Interviewer: What is the target, and where does the binder sit on it?

Designer: It is CcmA, a bacterial cell shape determination protein. The binder, an antibody Fv, lies across several of its strands and the adjoining loops. All structures and binding outcomes here are computed, not measured.

Interviewer: The target sequence is: MFKKQEADNFKEAETIIGPSVKVEGDFVGQGNIIVDGVIKGSVTTNGNLRVGEQAKITAAVTAANALISGEIHGNVTIKGDLELTENAKIFGDVETKSICVARGAILNGKCAMTNDEIKNNKKQPLEKTEPEIRL

The starting design is: VH: EVQLVESGGGLVQPGGSLKLSCAASGFDLSKFWMNWVRQAPGKGLEWVARILRKSSSYDTYYADSVKDRFTISRDDSKNTAYLQMNNLKTEDTAVYYCARLPVEGGLAIDYWGQGTLVTVSS VL: QTVVTQEPSLTVSPGGTVTLTCGSSTGAVDDYNFPNWVQQKPGQAPRGLIGSTDNRLSGTPARFSGSLLGGKAALTLSGVQPEDEAEYYCLLLSKSSAVFGGGTKLTVL

The two are predicted to dock like this:
Amino acid sequence: MFKKQEADNFKEAETIIGPSVKVEGDFVGQGNIIVDGVIKGSVTTNGNLRVGEQAKITAAVTAANALISGEIHGNVTIKGDLELTENAKIFGDVETKSICVARGAILNGKCAMTNDEIKNNKKQPLEKTEPEIRL
Amino acid sequence: EVQLVESGGGLVQPGGSLKLSCAASGFDLSKFWMNWVRQAPGKGLEWVARILRKSSSYDTYYADSVKDRFTISRDDSKNTAYLQMNNLKTEDTAVYYCARLPVEGGLAIDYWGQGTLVTVSS
Amino acid sequence: QTVVTQEPSLTVSPGGTVTLTCGSSTGAVDDYNFPNWVQQKPGQAPRGLIGSTDNRLSGTPARFSGSLLGGKAALTLSGVQPEDEAEYYCLLLSKSSAVFGGGTKLTVL
């Protein structure tokens, strides 16, 4: 299941950090990113992110959707869906649209789920209205 | 409160030099990429330079129009970024803004200083 | 080399809706350009409104929304207020560069 899910989600990864790779840097992806190694700094993409079971990221992470099986020390910002598998460990704050957490995963930080239609919106009467999303 | 305060602008003759400073307060500069952006009188915004943070080896990038004349730098212990401008030309006349770029949450320029005016004129 | 193109000016009535667009000479604008929107009122410093396509930055009113539309970045103002009269710059970002558009002057009449 996990092998199939990995293949289906990351068919054309632009960036692969292999399991023996240890780097420090601010990574800005132009596509999907797969991290199986060690990163310090940040990982940013508007594509999908997969973090393997042996990966250790001491970094802020930003992606469209993410599948996390490894360890992250830093804030995680996901525009869409975040999935934590049973070995995932996140030490930091999470902001995402939706989250799925397997039994055994660790999330030690704030988790906020945001939806533009819910976010900072005032109560609306039943009358026709414009979108009312406020900061 | 996040603030960026530019200083060091003034009147200088063509061929001269100036060093601009951008003092940050209310946040830790070391966590951010920093930019200089300029605006000539009556014109739009033009990106000038960027310096990355320690995790990216403080790499620097420049617009072609200023390459080899301008040097961006930072001193994280003083919470300050700099722009050394050499061999100034009249077309460098502008208000110079420093601007903060968080890498967290996607690339965005979120806070701007109030700017400092550089006038290059005989 | 990259040219970022915006409408030079647009007019909208108070309470109306307007959409500003941002195109690139190198192809369709997408999320990997990290489109930003910046507001500048006369005599003031620029202010960030939207980052990375659709993320409202701190202090940005909810009537501002960012999106991708027809191969361009778009800034939509719904329920426009008189204080929204300003110049709006699109900014396309990468790790190593930034390119501003020419700006759109929005007039609220």

How are the residues named?

Designer: Binder residues carry VH or VL, for the heavy or light variable domain, and unprefixed residues belong to the target. Numbering is sequential along each chain, with no antibody scheme applied.

Interviewer: Does the VL Asp31 to Pro variant still hold onto the target as well as the start?

Designer: Yes, and even better in the prediction, so it becomes the running best. Both residues, in CDR-L1, rest against Asn46 and hydrogen bond to it through their backbone, so the contacts don't explain the gain. Proline may steady the loop in a useful shape.

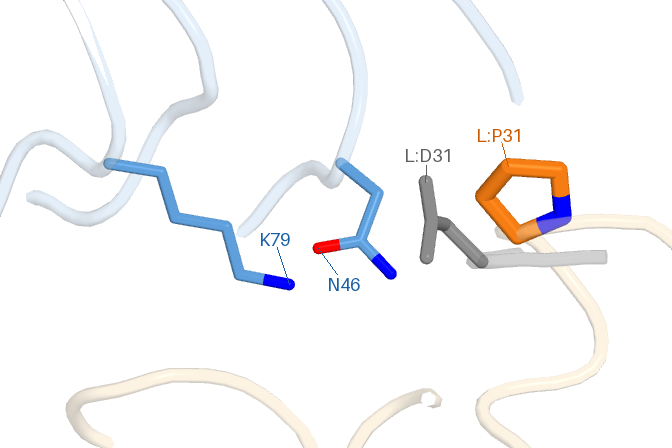
VL Asp31 to Pro, with the old side chain gray, the new one orange, and target Asn46 and Lys79 blue. Here and below, any dashes link polar atoms that lie close in one sampled model; the text goes by what most predictions agree on, which may be fewer bonds.

Interviewer: Tell me whether VH Ser56 to His affects binding.

Designer: It seems to: predicted binding weakens sharply, and serine stays. This CDR-H2 serine hydrogen bonds to both the backbone and side chain of Asp26. With histidine, no reliable binding arrangement emerges, perhaps because the ring cannot fit where the small hydroxyl does.

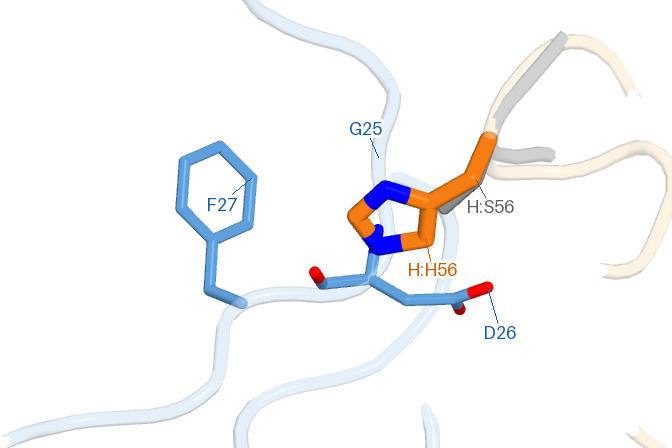
VH Ser56 to His, overlaid on the earlier pose beside target Gly25, Asp26 and Phe27.

Interviewer: What does VL Ser58 to Ile do to affinity?

Designer: It leaves predicted affinity about the same, so the running best stands. The serine, in CDR-L2, only grazes Lys123, and isoleucine makes no lasting target contact. The pose shifts, but this position appears peripheral.

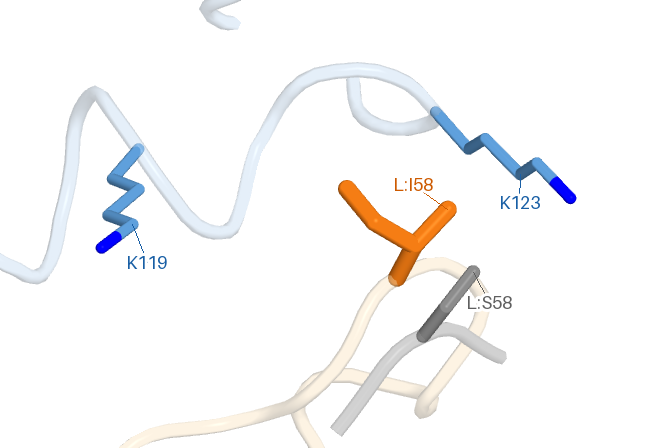
VL Ser58 to Ile, with target Lys119 and Lys123.

Interviewer: Suppose the change is VL Tyr32 to Gly. What happens to binding?

Designer: Modelled binding decreases, so tyrosine is kept. Its ring reaches from CDR-L1 to lie against Gln30, Gly31, Asn46 and Gly47, spanning two target loops. Glycine offers just a backbone hydrogen bond to Gln30. The pose moves, and Asn46 loses its hydrogen bonds with VL Pro31 and VL Ser52 and its packing with VL Phe34. The ring probably helps hold those neighbours in place.

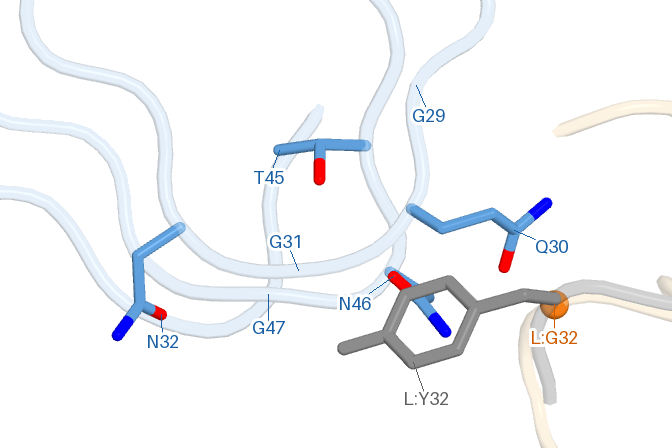
VL Tyr32 to Gly, with target Gln30, Gly31, Asn46 and Gly47.

Interviewer: True or false: VL Leu57 to Phe would outperform the running best.

Designer: False, it is predicted to underperform by a wide margin, and it is dropped. The variant cannot be placed on the target with confidence. Yet this CDR-L2 leucine has no consistent target contact, so the contacts leave the loss unexplained.

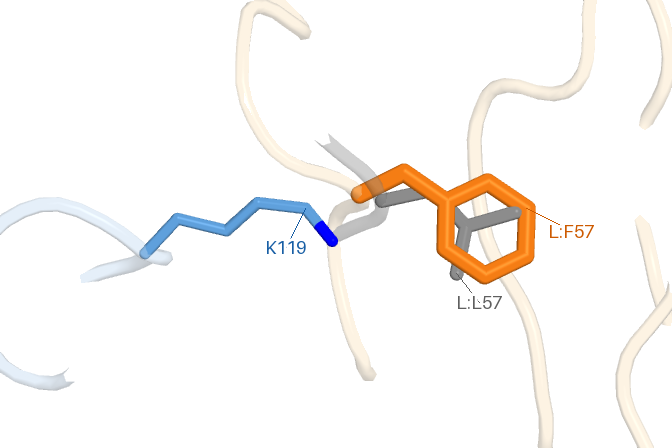
VL Leu57 to Phe, overlaid on the earlier pose with target Lys119.

Interviewer: Briefly: VL Phe34 to Leu and binding?

Designer: It severely impairs computed binding, so phenylalanine remains. That CDR-L1 ring nestles against Val28 and Asn46, whereas the leucine variant finds no dependable pose. Leucine is hydrophobic too, which suggests the ring's size and flat shape matter.

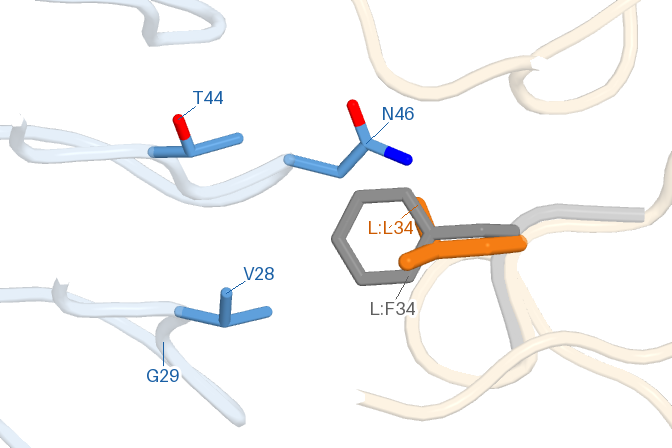
VL Phe34 to Leu, overlaid on the earlier pose with target Val28, Gly29, Thr44 and Asn46.

Interviewer: With VL Thr53 to Tyr, does the binder hold on as well as before?

Designer: Yes, and it is expected to hold better. Threonine, in CDR-L2, only brushes Asn46. Tyrosine packs against both Asn46 and Lys79, with a shift in pose. Its ring plausibly fills a gap and gives lysine's long hydrocarbon stem a surface to lie on. The running best now carries VL Pro31 and VL Tyr53.

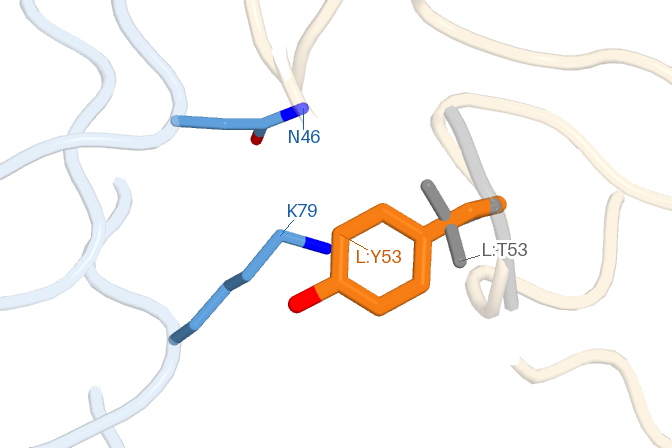
VL Thr53 to Tyr, with target Asn46 and Lys79.

Interviewer: Tell me whether VL Pro31 to Asp, restoring the starting residue, affects binding.

Designer: It seems to: modelled binding weakens greatly, and proline is retained. Proline packs against Asn46 and makes a backbone hydrogen bond to it, while the aspartate variant has no trustworthy pose. Aspartate makes those same contacts in the starting design, so loop shape is again a possible reason. Proline is favored with either threonine or tyrosine at VL position 53.

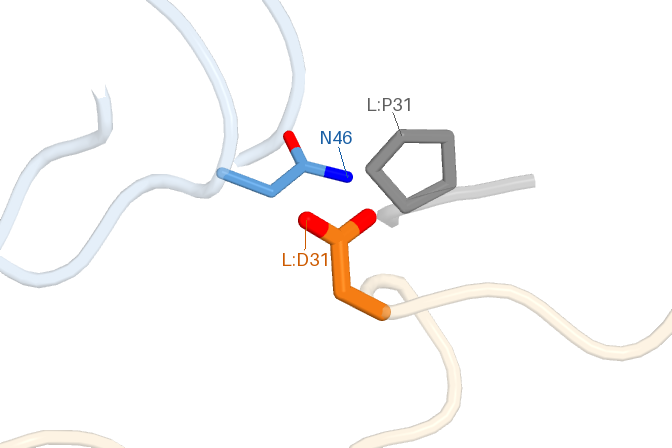
VL Pro31 to Asp, with target Asn46.

Interviewer: What does VL Tyr32 to Gly do to affinity now that VL Tyr53 is present?

Designer: It lowers predicted affinity steeply, and the running best is unchanged. Packing across Gln30, Gly31, Asn46 and Gly47 gives way to faint contact with Gln30 and Asn46. The added tyrosine apparently cannot stand in for this one.

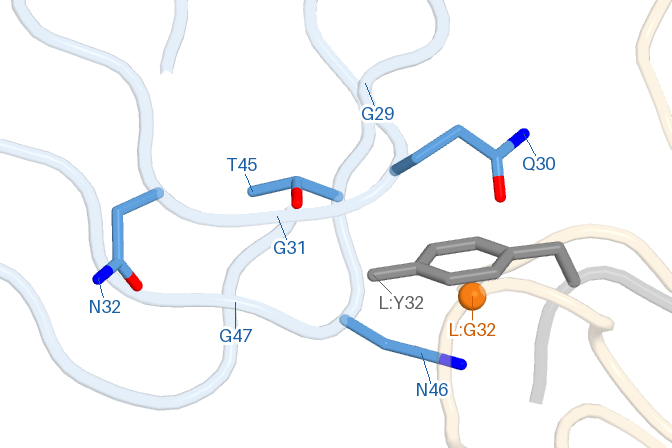
VL Tyr32 to Gly, with target Gly29 through Asn32 and Thr45 through Gly47.

Interviewer: Say the next step is VL Tyr53 to Arg. What happens to binding?

Designer: Computed binding decreases a great deal, so tyrosine stays. Arginine gives up the packing against Asn46 and Lys79 and puts a positive charge near that lysine, which probably repels it. New hydrogen bonds link the VL Asn33 backbone to Asn46 and VL Ser52 to Lys79. However, VL Ser52 loses its bond to Asn46, and VL Tyr32 comes away from Asn46 and Gly47.

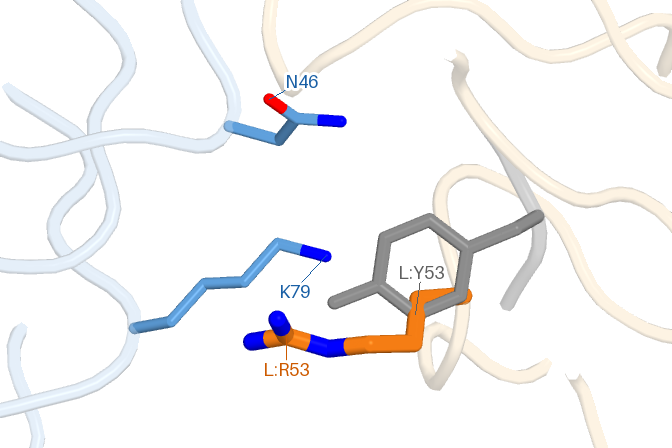
VL Tyr53 to Arg, with target Asn46 and Lys79.

Interviewer: True or false: VL Lys95 to Arg would beat the running best.

Designer: False, it is expected to underperform, and lysine is kept. Both residues hydrogen bond from CDR-L3 to the backbone of Asp26, and both are positive. The contacts don't account for the difference, though arginine's broader tip may fit less comfortably.

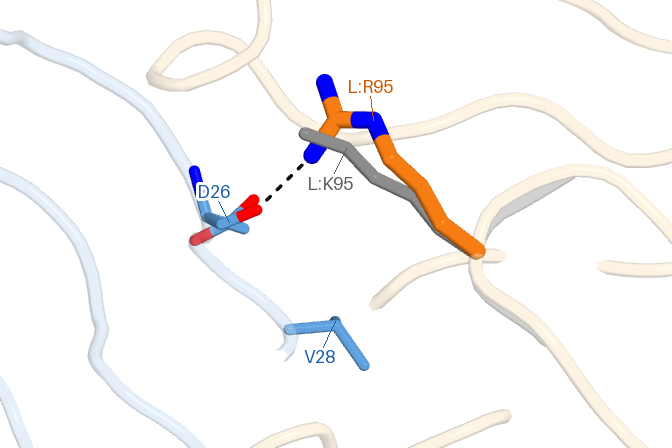
VL Lys95 to Arg, with target Asp26 and Val28.

Interviewer: Briefly: VH Glu104 to Arg and binding?

Designer: It impairs predicted binding, so glutamate remains. Either side chain leans on Ala60 from CDR-H3, so no lost contact explains the result. The reversed charge could be responsible, but that is an inference.

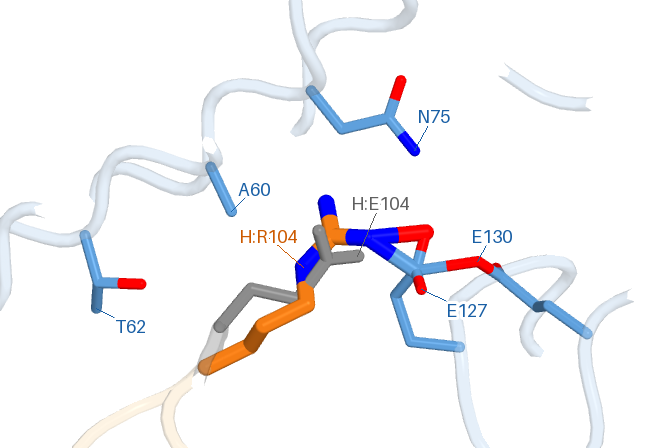
VH Glu104 to Arg, with target Ala60, Thr62, Asn75, Glu127 and Glu130.

Interviewer: Does the VH Ser56 to Lys variant hold onto the target as well as before?

Designer: No, it is predicted to hold on far less well, so serine stays. Serine makes its two hydrogen bonds with Asp26, while the lysine variant settles into no convincing pose. A positive charge might seem a good match for aspartate, but lysine fares poorly, as histidine does. That suggests there is room here only for a small side chain.

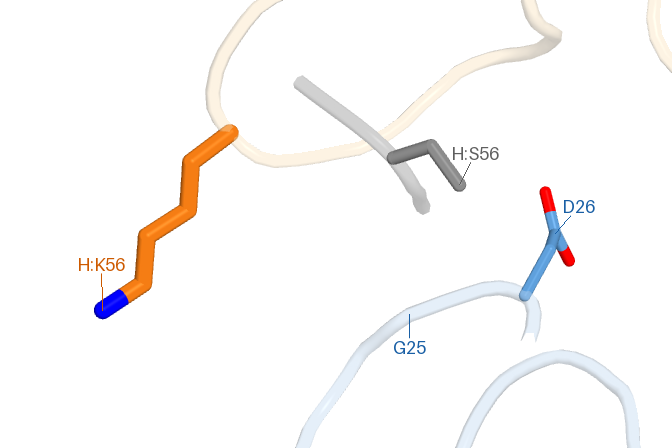
VH Ser56 to Lys, overlaid on the earlier pose with target Gly25 and Asp26.

Interviewer: Tell me whether VH Ser55 to Val affects binding.

Designer: It seems to: modelled binding improves, so valine joins the running best. This CDR-H2 serine has a backbone-to-backbone hydrogen bond with Gly25 and another hydrogen bond to Asp26. Valine trades them for packing against Glu24, Gly25 and Gly41, and elsewhere VH Glu104 gains a hydrogen bond to Asn75. Glycines leave the target's backbone exposed, and a compact nonpolar side chain may cover that surface well.

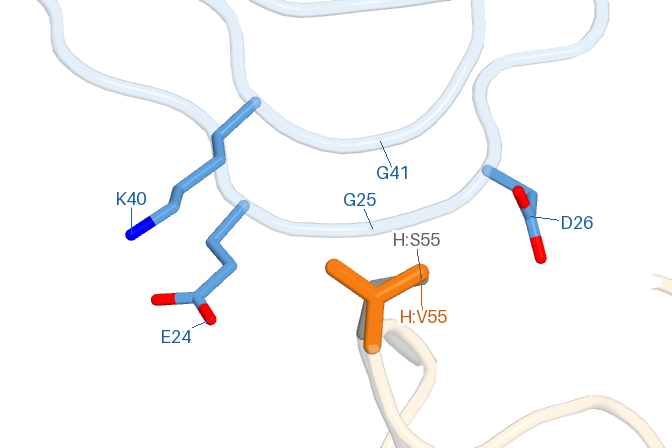
VH Ser55 to Val, with target Glu24, Gly25, Asp26, Lys40 and Gly41.

Interviewer: What does VL Tyr32 to Trp do to affinity?

Designer: It lowers predicted affinity, and tyrosine is kept. Tryptophan still lies against Gln30 and Gly31 but no longer packs against Asn46 and Gly47. Being aromatic is apparently not enough: tyrosine seems to have the shape to span both target loops, which neither glycine nor tryptophan matches.

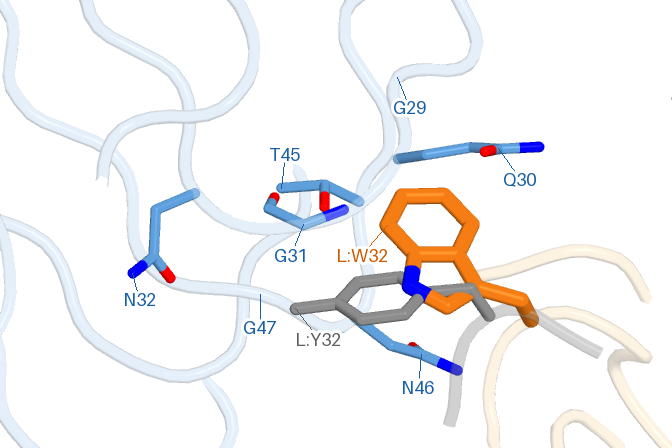
VL Tyr32 to Trp, with target Gln30, Gly31, Asn46 and Gly47.

Interviewer: Suppose the step is VH Val55 to Thr. What happens to binding?

Designer: Computed binding decreases, so valine remains. Threonine has nearly the same shape, with a hydroxyl in place of one methyl. It restores the hydrogen bonds with Gly25 and Asp26 and still rests on Gly41, but loses the packing against Glu24 and Gly25. VH Trp33 also comes off Val28, and VH Glu104 loses its bond to Asn75. With serine and threonine both behind valine, nonpolar packing seems worth more here than those hydrogen bonds.

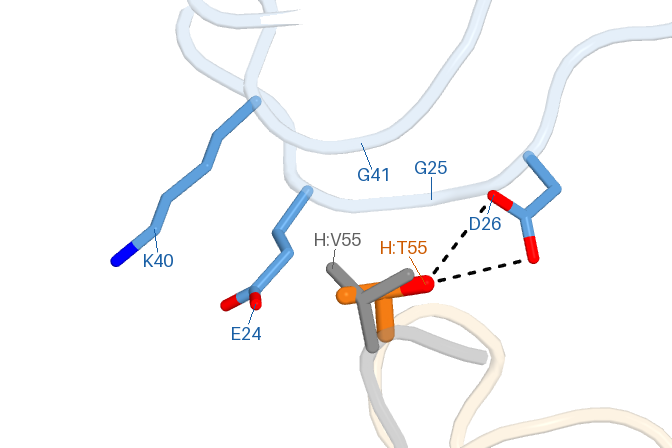
VH Val55 to Thr, with target Glu24, Gly25, Asp26, Lys40 and Gly41.

Interviewer: Which design ranks highest overall?

Designer: The one carrying VL Pro31, VL Tyr53 and VH Val55. It is predicted to bind far better than the start, and its interface is modelled with confidence. Its sequence is: VH: EVQLVESGGGLVQPGGSLKLSCAASGFDLSKFWMNWVRQAPGKGLEWVARILRKVSSYDTYYADSVKDRFTISRDDSKNTAYLQMNNLKTEDTAVYYCARLPVEGGLAIDYWGQGTLVTVSS VL: QTVVTQEPSLTVSPGGTVTLTCGSSTGAVDPYNFPNWVQQKPGQAPRGLIGSYDNRLSGTPARFSGSLLGGKAALTLSGVQPEDEAEYYCLLLSKSSAVFGGGTKLTVL

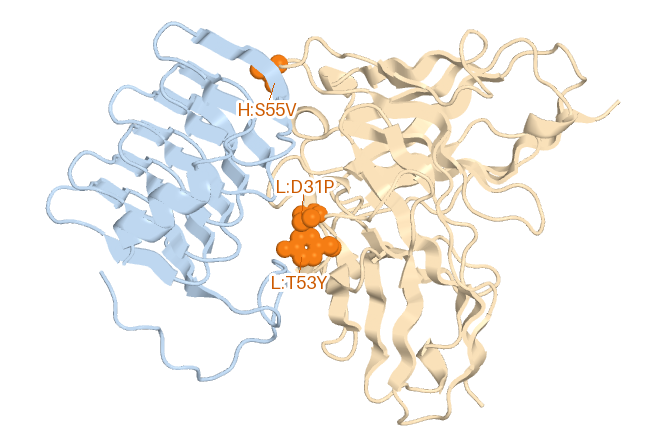
The final complex, with the target pale blue, the binder pale orange, and the side chains that differ from the start as orange spheres.

Interviewer: So what does this target want from a binder?

Designer: The predictions favor a close fit around Asp26 and Asn46. Asp26 takes a salt bridge from VH Arg53 and hydrogen bonds from VH Trp33, the small VH Ser56 and, at its backbone, VL Lys95. Beside it, the surface at Gly25 and Gly41 suits the compact, nonpolar VH Val55.

Around Asn46, they favor VL Pro31 and the aromatic rings of VL Tyr32, VL Phe34 and VL Tyr53, with a hydrogen bond from VL Ser52. Nearby Lys79 lies against VL Tyr53 and forms a salt bridge with VL Asp54. CDR-H3 adds backbone hydrogen bonds to Thr44 and Thr62, sets VH Leu107 on Val28, and reaches Ala60 and Asn75 with VH Glu104.

They disfavor bulk at VH 56, a hydroxyl at VH 55, and arginine at VL 53, VL 95 or VH 104. They also count against aspartate at VL 31, glycine or tryptophan at VL 32, and leucine at VL 34. Even phenylalanine at VL 57 is costly, so a position without steady target contact is not necessarily free to change.